Designing a two-helix binder for a greasy patch ringed with acid

Some protein surfaces offer a binder two things at once, and the two pull in different directions. The site considered here has a small cluster of oily and aromatic side chains, which favor close, dry packing, surrounded by acidic side chains, which favor positive charge. A binder has to place the right chemistry over each, and a side chain that suits one neighbor can easily offend the next.

The target is a DUF1488 domain-containing protein from Betaproteobacteria. The binder is a 64-residue minibinder that meets it with two helices. All the structures are models, and every effect on binding comes from how a structure prediction model scored the interface; nothing was measured, so whether any of these designs really binds is unknown.

Target sequence: MKIEFIGPATIAEDGGINYPAKIDGRDLICHFSYEVLEDIDPEAFLGNSLEHFAKHQLALLSIAEQKILGGHAHSSKLQIFSNDLPSGWEHEER

Starting binder sequence: SVKEIKRAFHESLQAFAREIIAGLEEWLANGGSEEIYKFLKSLTLKIARKTKREFNAELDRRNQ

Folding the sequences together gives this model.
């Protein structure tokens, strides 16, 4: 399986991030919810999603890659939610 | 719609948090402690995010 993260990041309708990718030549849009951006970087709460995504791009794309390798990219769009973060990120769920 | 209500509420909390943080930044620029500034900014964001999450969860429950 060949995974290529193409970019560029764009602001999605929900305020999160859409990131173009390819899996074995097939087009895929990785959508990172605004909520997942906030969980990684609380300052994302204040807006400017592109800046905050760029700061954490390697970590966010790594999460997308793990989800693709786990067989979750069945359509042209992959959703990344807060639940996809490693448990160390969500220790304060209240 | 639920999606529109969530966005409107988030925008209101953003405006509130921005006003608090702007006050903190002004206080810092006038000789305030950087350590206290970081703490209060972090707390402001934590409370705002928690409030948004609880509101969104309640909306989701009512629309199941």
């Amino acid at each position: 399986m060949k995974i290529e993260f193409i970019g560029p990041a764009t602001i999605a309708e929900d305020g999160g991030i859409n990131y173009p990718a390819k899996i074995d030549g097939r087009d895929l849009i990785c959508h990172f919810s605004y909520e997942v951006l906030e969980d990684i970087d609380p300052e994302a709460f204040l807006g400017n999603s592109l800046e905050h995504f760029a700061k954490h791009q390697l970590a966010l794309l790594s999460i997308a890659e793990q989800k693709i390798l786990g067989g979750h990219a069945h359509s042209s769009k992959l959703q990344i939610f807060s639940n996809d973060l490693p448990s160390g990120w969500e220790h304060e769920e209240r | 719609s639920v999606k529109e209500i969530k966005r409107a509420f988030h925008e209101s909390l953003q405006a509130f948090a921005r006003e608090i943080i702007a006050g903190l930044e002004e206080w810092l620029a006038n000789g305030g402690s950087e350590e206290i500034y970081k703490f209060l900014k972090s707390l402001t964001l934590k409370i705002a995010r928690k409030t948004k999450r609880e509101f969104n969860a309640e909306l989701d429950r009512r629309n199941q």

On the target, the oily part of the site is Y34, P42, F45 and L46, and the acids around it are E13, E35, E38, D39 and E43. In the starting model, the binder's helix 1 placed H10, L13 and Q14 against F45, with Q14 also hydrogen bonding to the F45 backbone. R7 and R18 reached the backbones of E13 and L46. Helix 2 set L45 over P42, E43, F45 and L46, and A48 against F45. Its K41, R49 and K52 formed salt bridges with E43, D39 and E38.

Swaps were tried on the best design so far, called the parent. A mutant replaced the parent only if it was predicted to be better; otherwise the parent stayed as it was.

The first mutant combined A to F at position 17 with R to P at position 49. It is expected to be a much weaker binder than the parent. In the parent, A17 made only slight contact with F45 and L46, while R49 lay against E38 and F45 and paired with D39. The model could not place the mutant with confidence. Proline disrupts helices and carries no charge, which may be part of the reason.

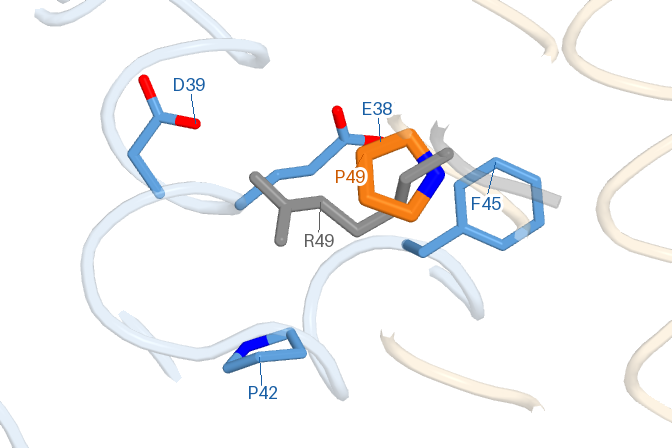
R to P at position 49, old side chain gray, new one orange and target residues E38, D39, P42 and F45 blue, with the variant laid onto the earlier design's pose. These views use one predicted model apiece and draw its polar contacts as dashes; the description keeps to bonds found in a majority of the models.

Next came Q to V at position 14 with K to I at position 41. This pair is computed to be strongly unfavorable, and no reliable placement came out. Q14 had hydrogen bonded to the F45 backbone and covered F45 and L46; K41 had paired with E43. Valine and isoleucine can do neither polar job, so the likely cost is lost hydrogen bonding and charge pairing, though the two swaps can't be separated.

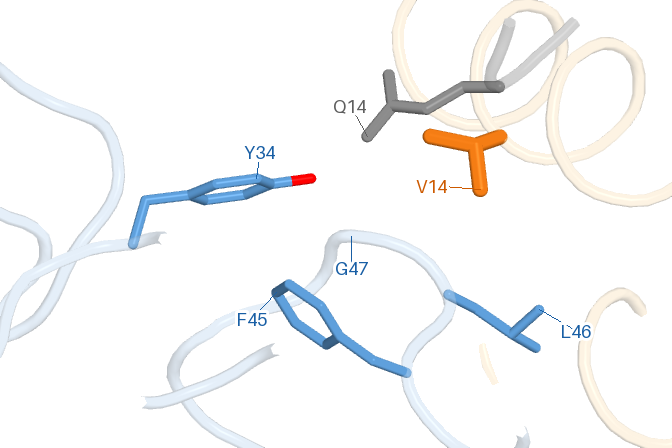
Q to V at position 14, near target residues Y34, F45, L46 and G47.

Another mutant carried Q to F at position 14 and R to Y at position 49. It underperforms the parent in silico by a wide margin, again without a pose to trust. Phenylalanine could still offer F45 an oily surface but not Q14's hydrogen bond, and tyrosine lacks the positive charge that R49 held toward D39. Those losses probably mattered, in proportions the pair can't reveal.

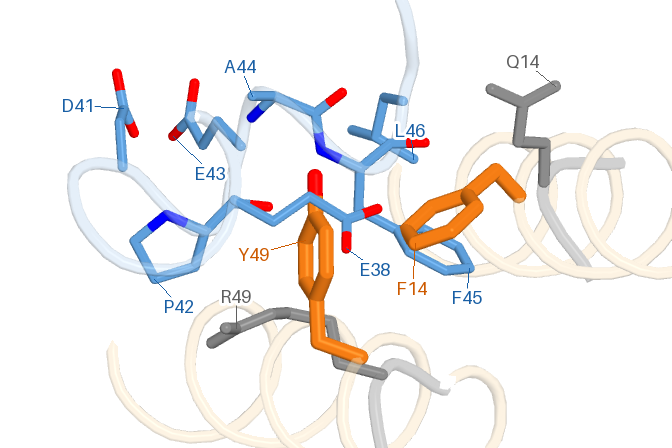
Q to F at position 14 and R to Y at position 49, near target residues E38, D41, P42, E43, A44, F45 and L46, with the variant laid onto the earlier design's pose.

Two swaps on helix 2 followed: R to S at position 49 and R to E at position 53. The prediction was far weaker binding than the parent's, with the binder's position left uncertain. R49 had its salt bridge to D39, and R53 sat at the edge of the site, just grazing E35. Together the swaps removed two positive charges and added a negative one facing an acidic surface, a plausible source of the loss.

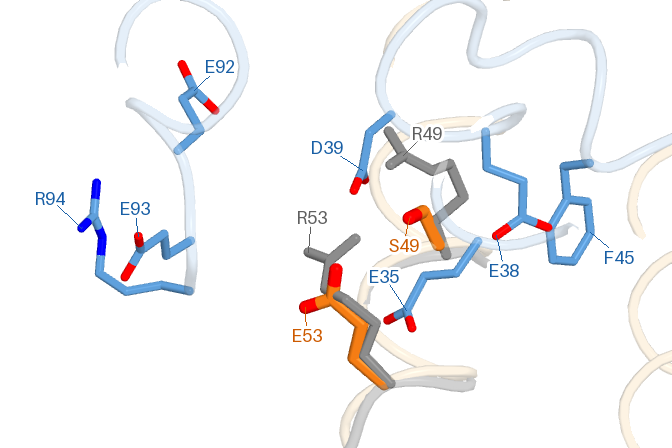
R to S at position 49 and R to E at position 53, near target residues E35, E38, D39, F45, E92, E93 and R94, with the variant laid onto the earlier design's pose.

The next mutant paired A to M at position 17 with A to K at position 48. It is expected to bind far more weakly than the parent, and its modelled pose was not dependable. A48 is a small residue resting directly on F45, whereas A17 only skirted F45 and L46. Lysine is much longer and charged, which may suit a spot against an aromatic ring poorly, but methionine at 17 changed at the same time.

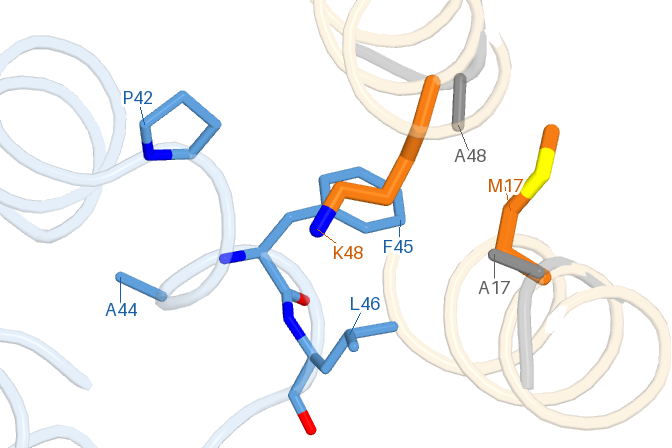
A to K at position 48 and A to M at position 17, near target residues P42, A44, F45 and L46, with the variant laid onto the earlier design's pose.

Then K to Y at position 50 was combined with R to E at position 53. This mutant is computed to be neutral, about level with the parent, which was kept. K50 had no lasting contact with the target before or after the swap, and R53 gave up only its faint touch on E35. Residues that do little at an interface can often change at little cost. Since R53E was tolerated here, it seems less likely to explain the large loss seen when it accompanied R49S.

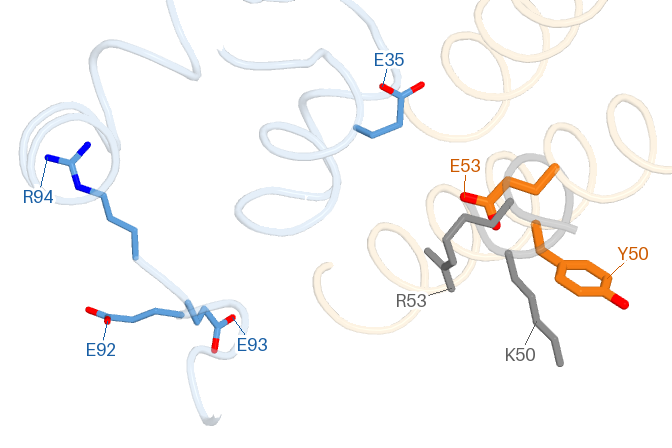
R to E at position 53 and K to Y at position 50, near target residues E35, E92, E93 and R94.

Two more helix 2 positions changed together: L to I at position 45 and K to L at position 52. This mutant outperforms the parent in silico by a large margin, so both swaps were carried forward. I45 still covered P42, E43 and L46, though not F45. K52 gave up its salt bridge with E38 and its contact with F45, and L52 settled on Y34 instead. On helix 1, A17 gained contact with F45 while H10 and L13 lost theirs. An oily side chain against Y34's ring may have been worth more than the salt bridge, but neither swap was tested alone.

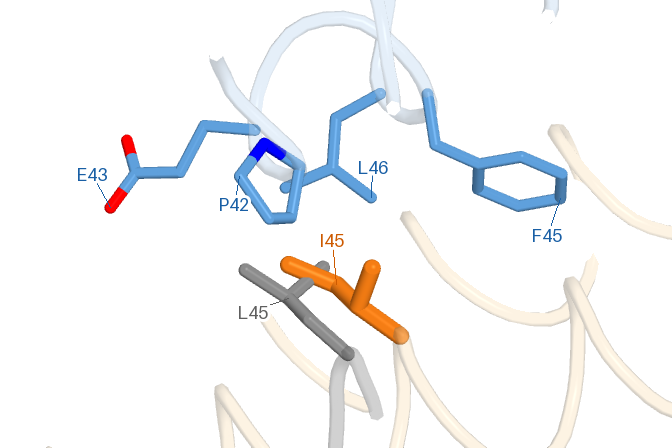
L to I at position 45, near target residues P42, E43, F45 and L46.

On this new parent, R to F at position 18 was tried with L to W at position 52. The result is expected to be a far weaker binder, with no credible placement. R18 had hydrogen bonded to the L46 backbone and lain against L46, and L52 had covered Y34. Phenylalanine can't replace that hydrogen bond, and tryptophan is much bulkier than leucine; either could have contributed.

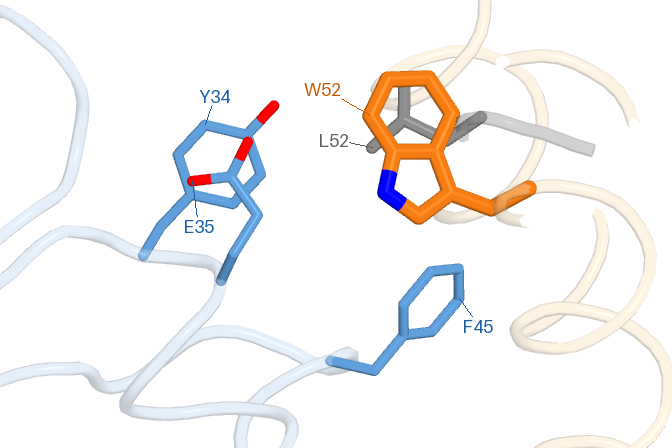
L to W at position 52, near target residues Y34, E35 and F45.

Position 18 changed again, R to Y, this time with A to V at position 48. The pair is computed to be highly unfavorable, and the model was unsure where the binder belonged. R18's contacts were all with L46, and A48's were with F45. Valine is only modestly larger than alanine, but space over F45 may be tight; the loss of R18 is an equally open explanation.

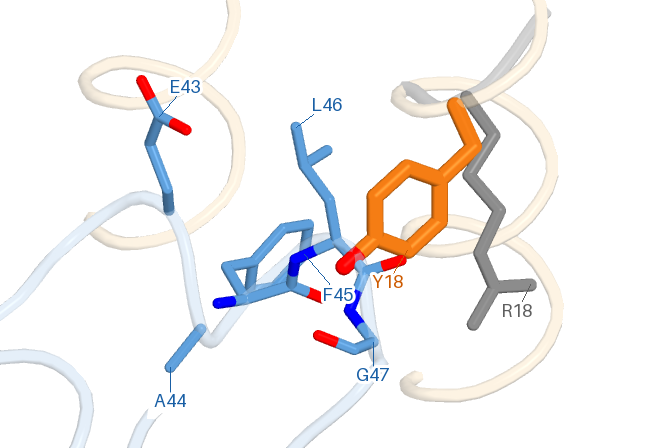
R to Y at position 18, near target residues E43, A44, F45, L46 and G47, with the variant laid onto the earlier design's pose.

The following mutant had Q to Y at position 14 and K to N at position 41. It falls far behind the parent in silico. Here the model moved the binder to a different pose: Y14 lay against L58, and N41 hydrogen bonded to Y19 and to the I6 backbone. The parent's Q14 contacts with F45 and K41's salt bridge with E43 were gone. Asparagine is shorter than lysine and uncharged, so it could not have kept that pairing.

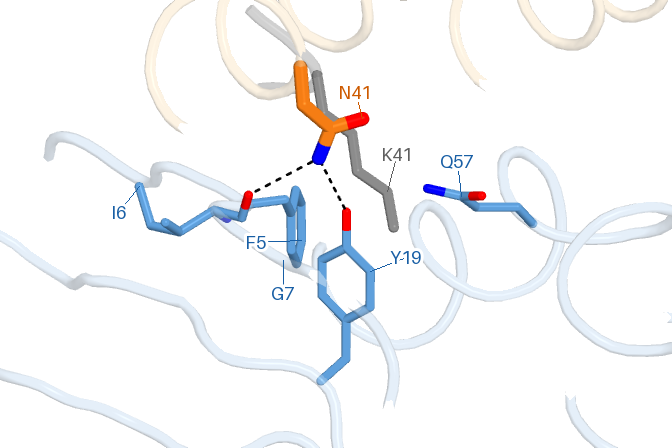
K to N at position 41, near target residues F5, I6, G7, Y19 and Q57, with the old binder laid onto the new pose.

A to M at position 17 came next, alongside L to M at position 52. This one is expected to be a weaker binder, by a clear but not extreme margin. M17 stayed on F45, as A17 had been, while M52 made only light contact with Y34 and F45 where L52 had covered Y34 well. R7 and H10 even gained contacts, with E13, E38 and F45. The weaker cover on Y34 fits the result, but the contacts as a whole don't fully explain it.

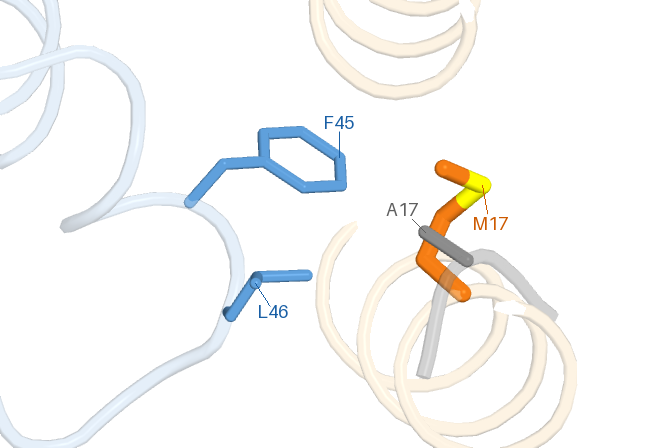
A to M at position 17, near target residues F45 and L46.

Two oily side chains were then exchanged for close relatives: I to L at position 45 and L to I at position 52. The mutant is computed to be far worse than the parent. L45 covered P42, F45 and L46, trading E43 for F45, and I52 moved from Y34 to F45. These side chains have the same size but branch differently, so shape may matter here; even so, such modest contact changes don't account for so large a drop.

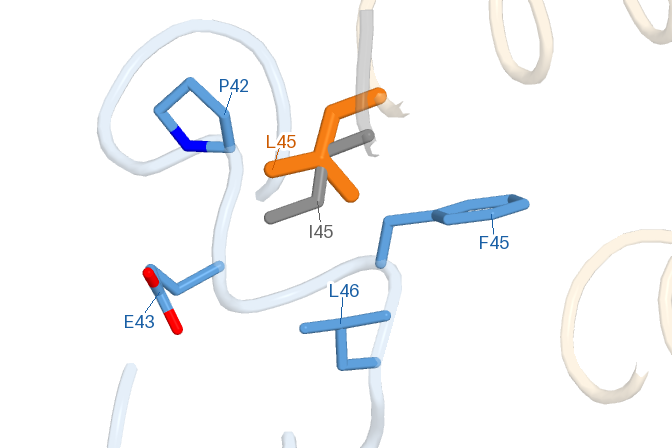
I to L at position 45, near target residues P42, E43, F45 and L46.

On helix 1, Q to L at position 14 was joined by A to Y at position 17. Again the prediction was far weaker binding, without a settled pose. Q14 and A17 both lay against F45 in the parent, and Q14 also held its backbone. Leucine is close to glutamine in size but can't hydrogen bond, which may have hurt; the much larger tyrosine beside it is another suspect.

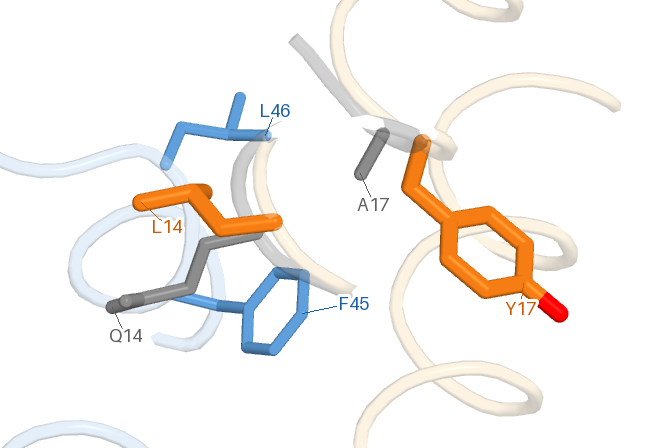
Q to L at position 14 and A to Y at position 17, near target residues F45 and L46.

Charge was altered on both helices in the next mutant, with R to E at position 7 and R to K at position 49. It underperforms the parent heavily in silico, and its pose could not be relied on. R7 had bonded to the D14 backbone, and R49 had paired with both E38 and D39 while touching F45. Glutamate brings a negative charge close to E13 and D14, where repulsion is likely. Lysine kept the charge at 49, so its share of the loss is unclear.

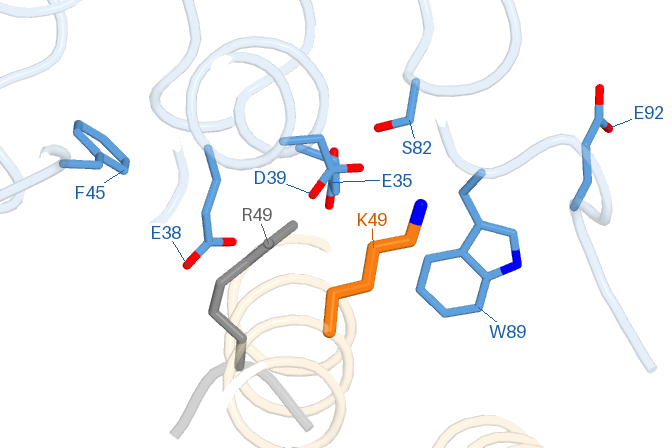
R to K at position 49, near target residues E35, E38, D39, F45, S82, W89 and E92.

Two helix 1 swaps followed: K to I at position 3 and H to K at position 10. Together they are expected to give a stronger binder than the parent, by a clear margin, and both were carried forward. K10 stayed against Y34, as H10 had been, and added a salt bridge with E38. Position 3 had no steady contact with the target in either design. I45 gained F45 while A17 lost it. The new charge pairing is the likeliest reason, although K3I was never tested separately.

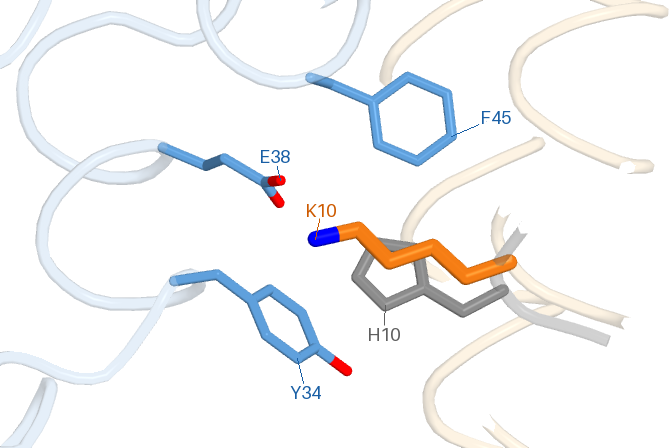
H to K at position 10, near target residues Y34, E38 and F45.

With those in place, R to L at position 7 was tried with W to E at position 27. The mutant is computed to be far weaker than the parent, and the model had no firm placement for it. R7 now only brushed E13, and W27 didn't touch the target at all, so the lost contacts explain little. A large oily residue turned acidic may have disturbed the binder itself.

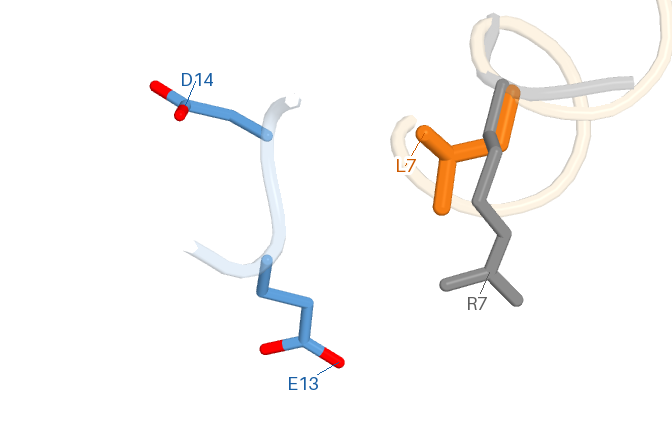
R to L at position 7, near target residues E13 and D14, with the variant laid onto the earlier design's pose.

The same R to L at position 7 was then combined with L to E at position 43. This, too, is expected to be a far weaker binder, with an unreliable pose. L43 had no steady contact with the target, so the interface again says little about why. A charge in place of an oily side chain could have upset the binder's own packing, but R7L was common to both mutants and can't be cleared.

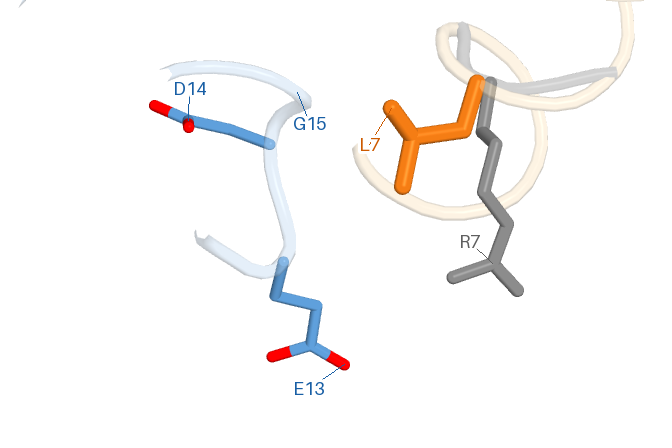
R to L at position 7, near target residues E13, D14 and G15, with the variant laid onto the earlier design's pose.

Toward the far end of helix 2, R to N at position 53 was paired with N to Q at position 56. In silico the mutant drops well below the parent. Position 53 had no steady contact before or after. N56 had hydrogen bonded to Y34, and Q56 made only passing contact with it. Glutamine has the same polar group on a longer side chain, so length may be the problem, though the swaps were not tested apart.

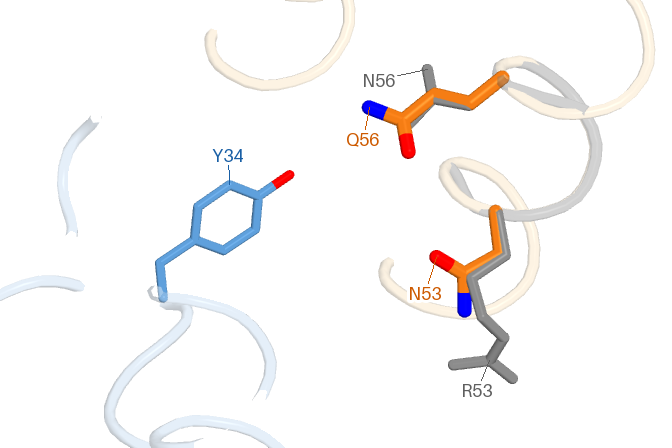
N to Q at position 56 and R to N at position 53, near target residue Y34, with the old binder laid onto the new pose.

Last, L to Y at position 13 was tried with I to H at position 45. The pair is computed to be very unfavorable, and no trustworthy pose emerged. I45 had covered P42, F45 and L46, while L13 only just reached F45. Histidine is more polar than isoleucine and so a poorer match for that oily surface, which may explain much of the loss.

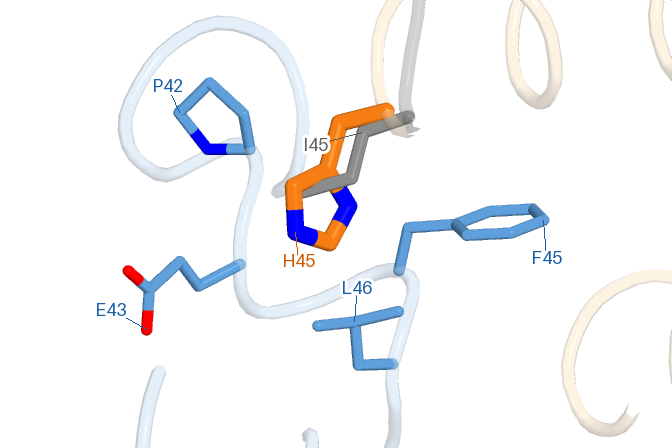
I to H at position 45, near target residues P42, E43, F45 and L46, with the variant laid onto the earlier design's pose.

The best design overall is therefore the parent that came out of the K3I and H10K mutant. It differs from the start by four swaps, K3I, H10K, L45I and K52L, and is predicted to be a far stronger binder than the starting design.

Final binder sequence: SVIEIKRAFKESLQAFAREIIAGLEEWLANGGSEEIYKFLKSLTIKIARKTLREFNAELDRRNQ

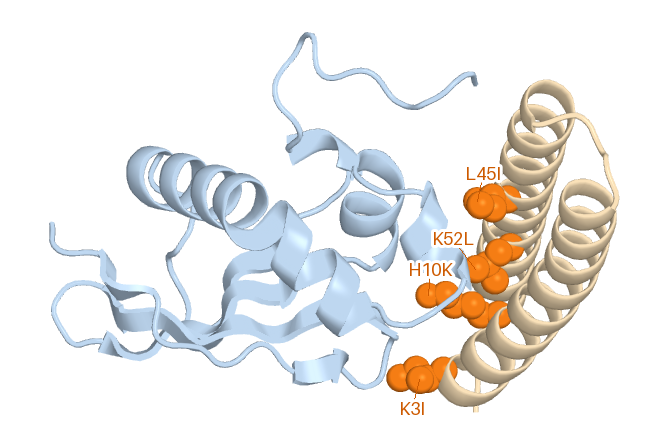
The whole final complex, target pale blue and binder pale orange, with the side chains that differ from the start shown as orange spheres.

What does this target want from a binder? The predictions favor an oily center with positive charge around it. On helix 2, position 45 should be oily to cover P42, F45 and L46. Isoleucine was in the best design, and the mutants with leucine or histidine there fell far behind, each with a second swap. Position 52 favors leucine against Y34; lysine, methionine, isoleucine and tryptophan all appeared in weaker designs. Position 48 lies on F45 and is best left as a small alanine, since lysine and valine both came with large losses.

Around that center, the acids call for basic partners. K10 can lie on Y34 and pair with E38, K41 pairs with E43, and R49 pairs with E38 and D39. Proline, tyrosine, serine and even lysine at 49 all came with large losses, so arginine is the safest choice, though a partner swap was present each time.

The polar contacts also deserve protection. Q14 holds the F45 backbone, and valine, phenylalanine, tyrosine and leucine all did badly in its place. R18 does the same for L46, where phenylalanine and tyrosine fared poorly, and N56 reaches Y34. Extra oil or an aromatic ring is no substitute at 14 or 18.

What to avoid, on these predictions, is bulk over F45, acid near E13 and D14, and acidic swaps at W27 or L43, which may support the binder from outside the interface. Position 50 and, at least for glutamate, position 53 look more forgiving. Because the swaps came in pairs, these lessons are strongest where several mutants agree, and single swaps would be the cleanest way to test the rest.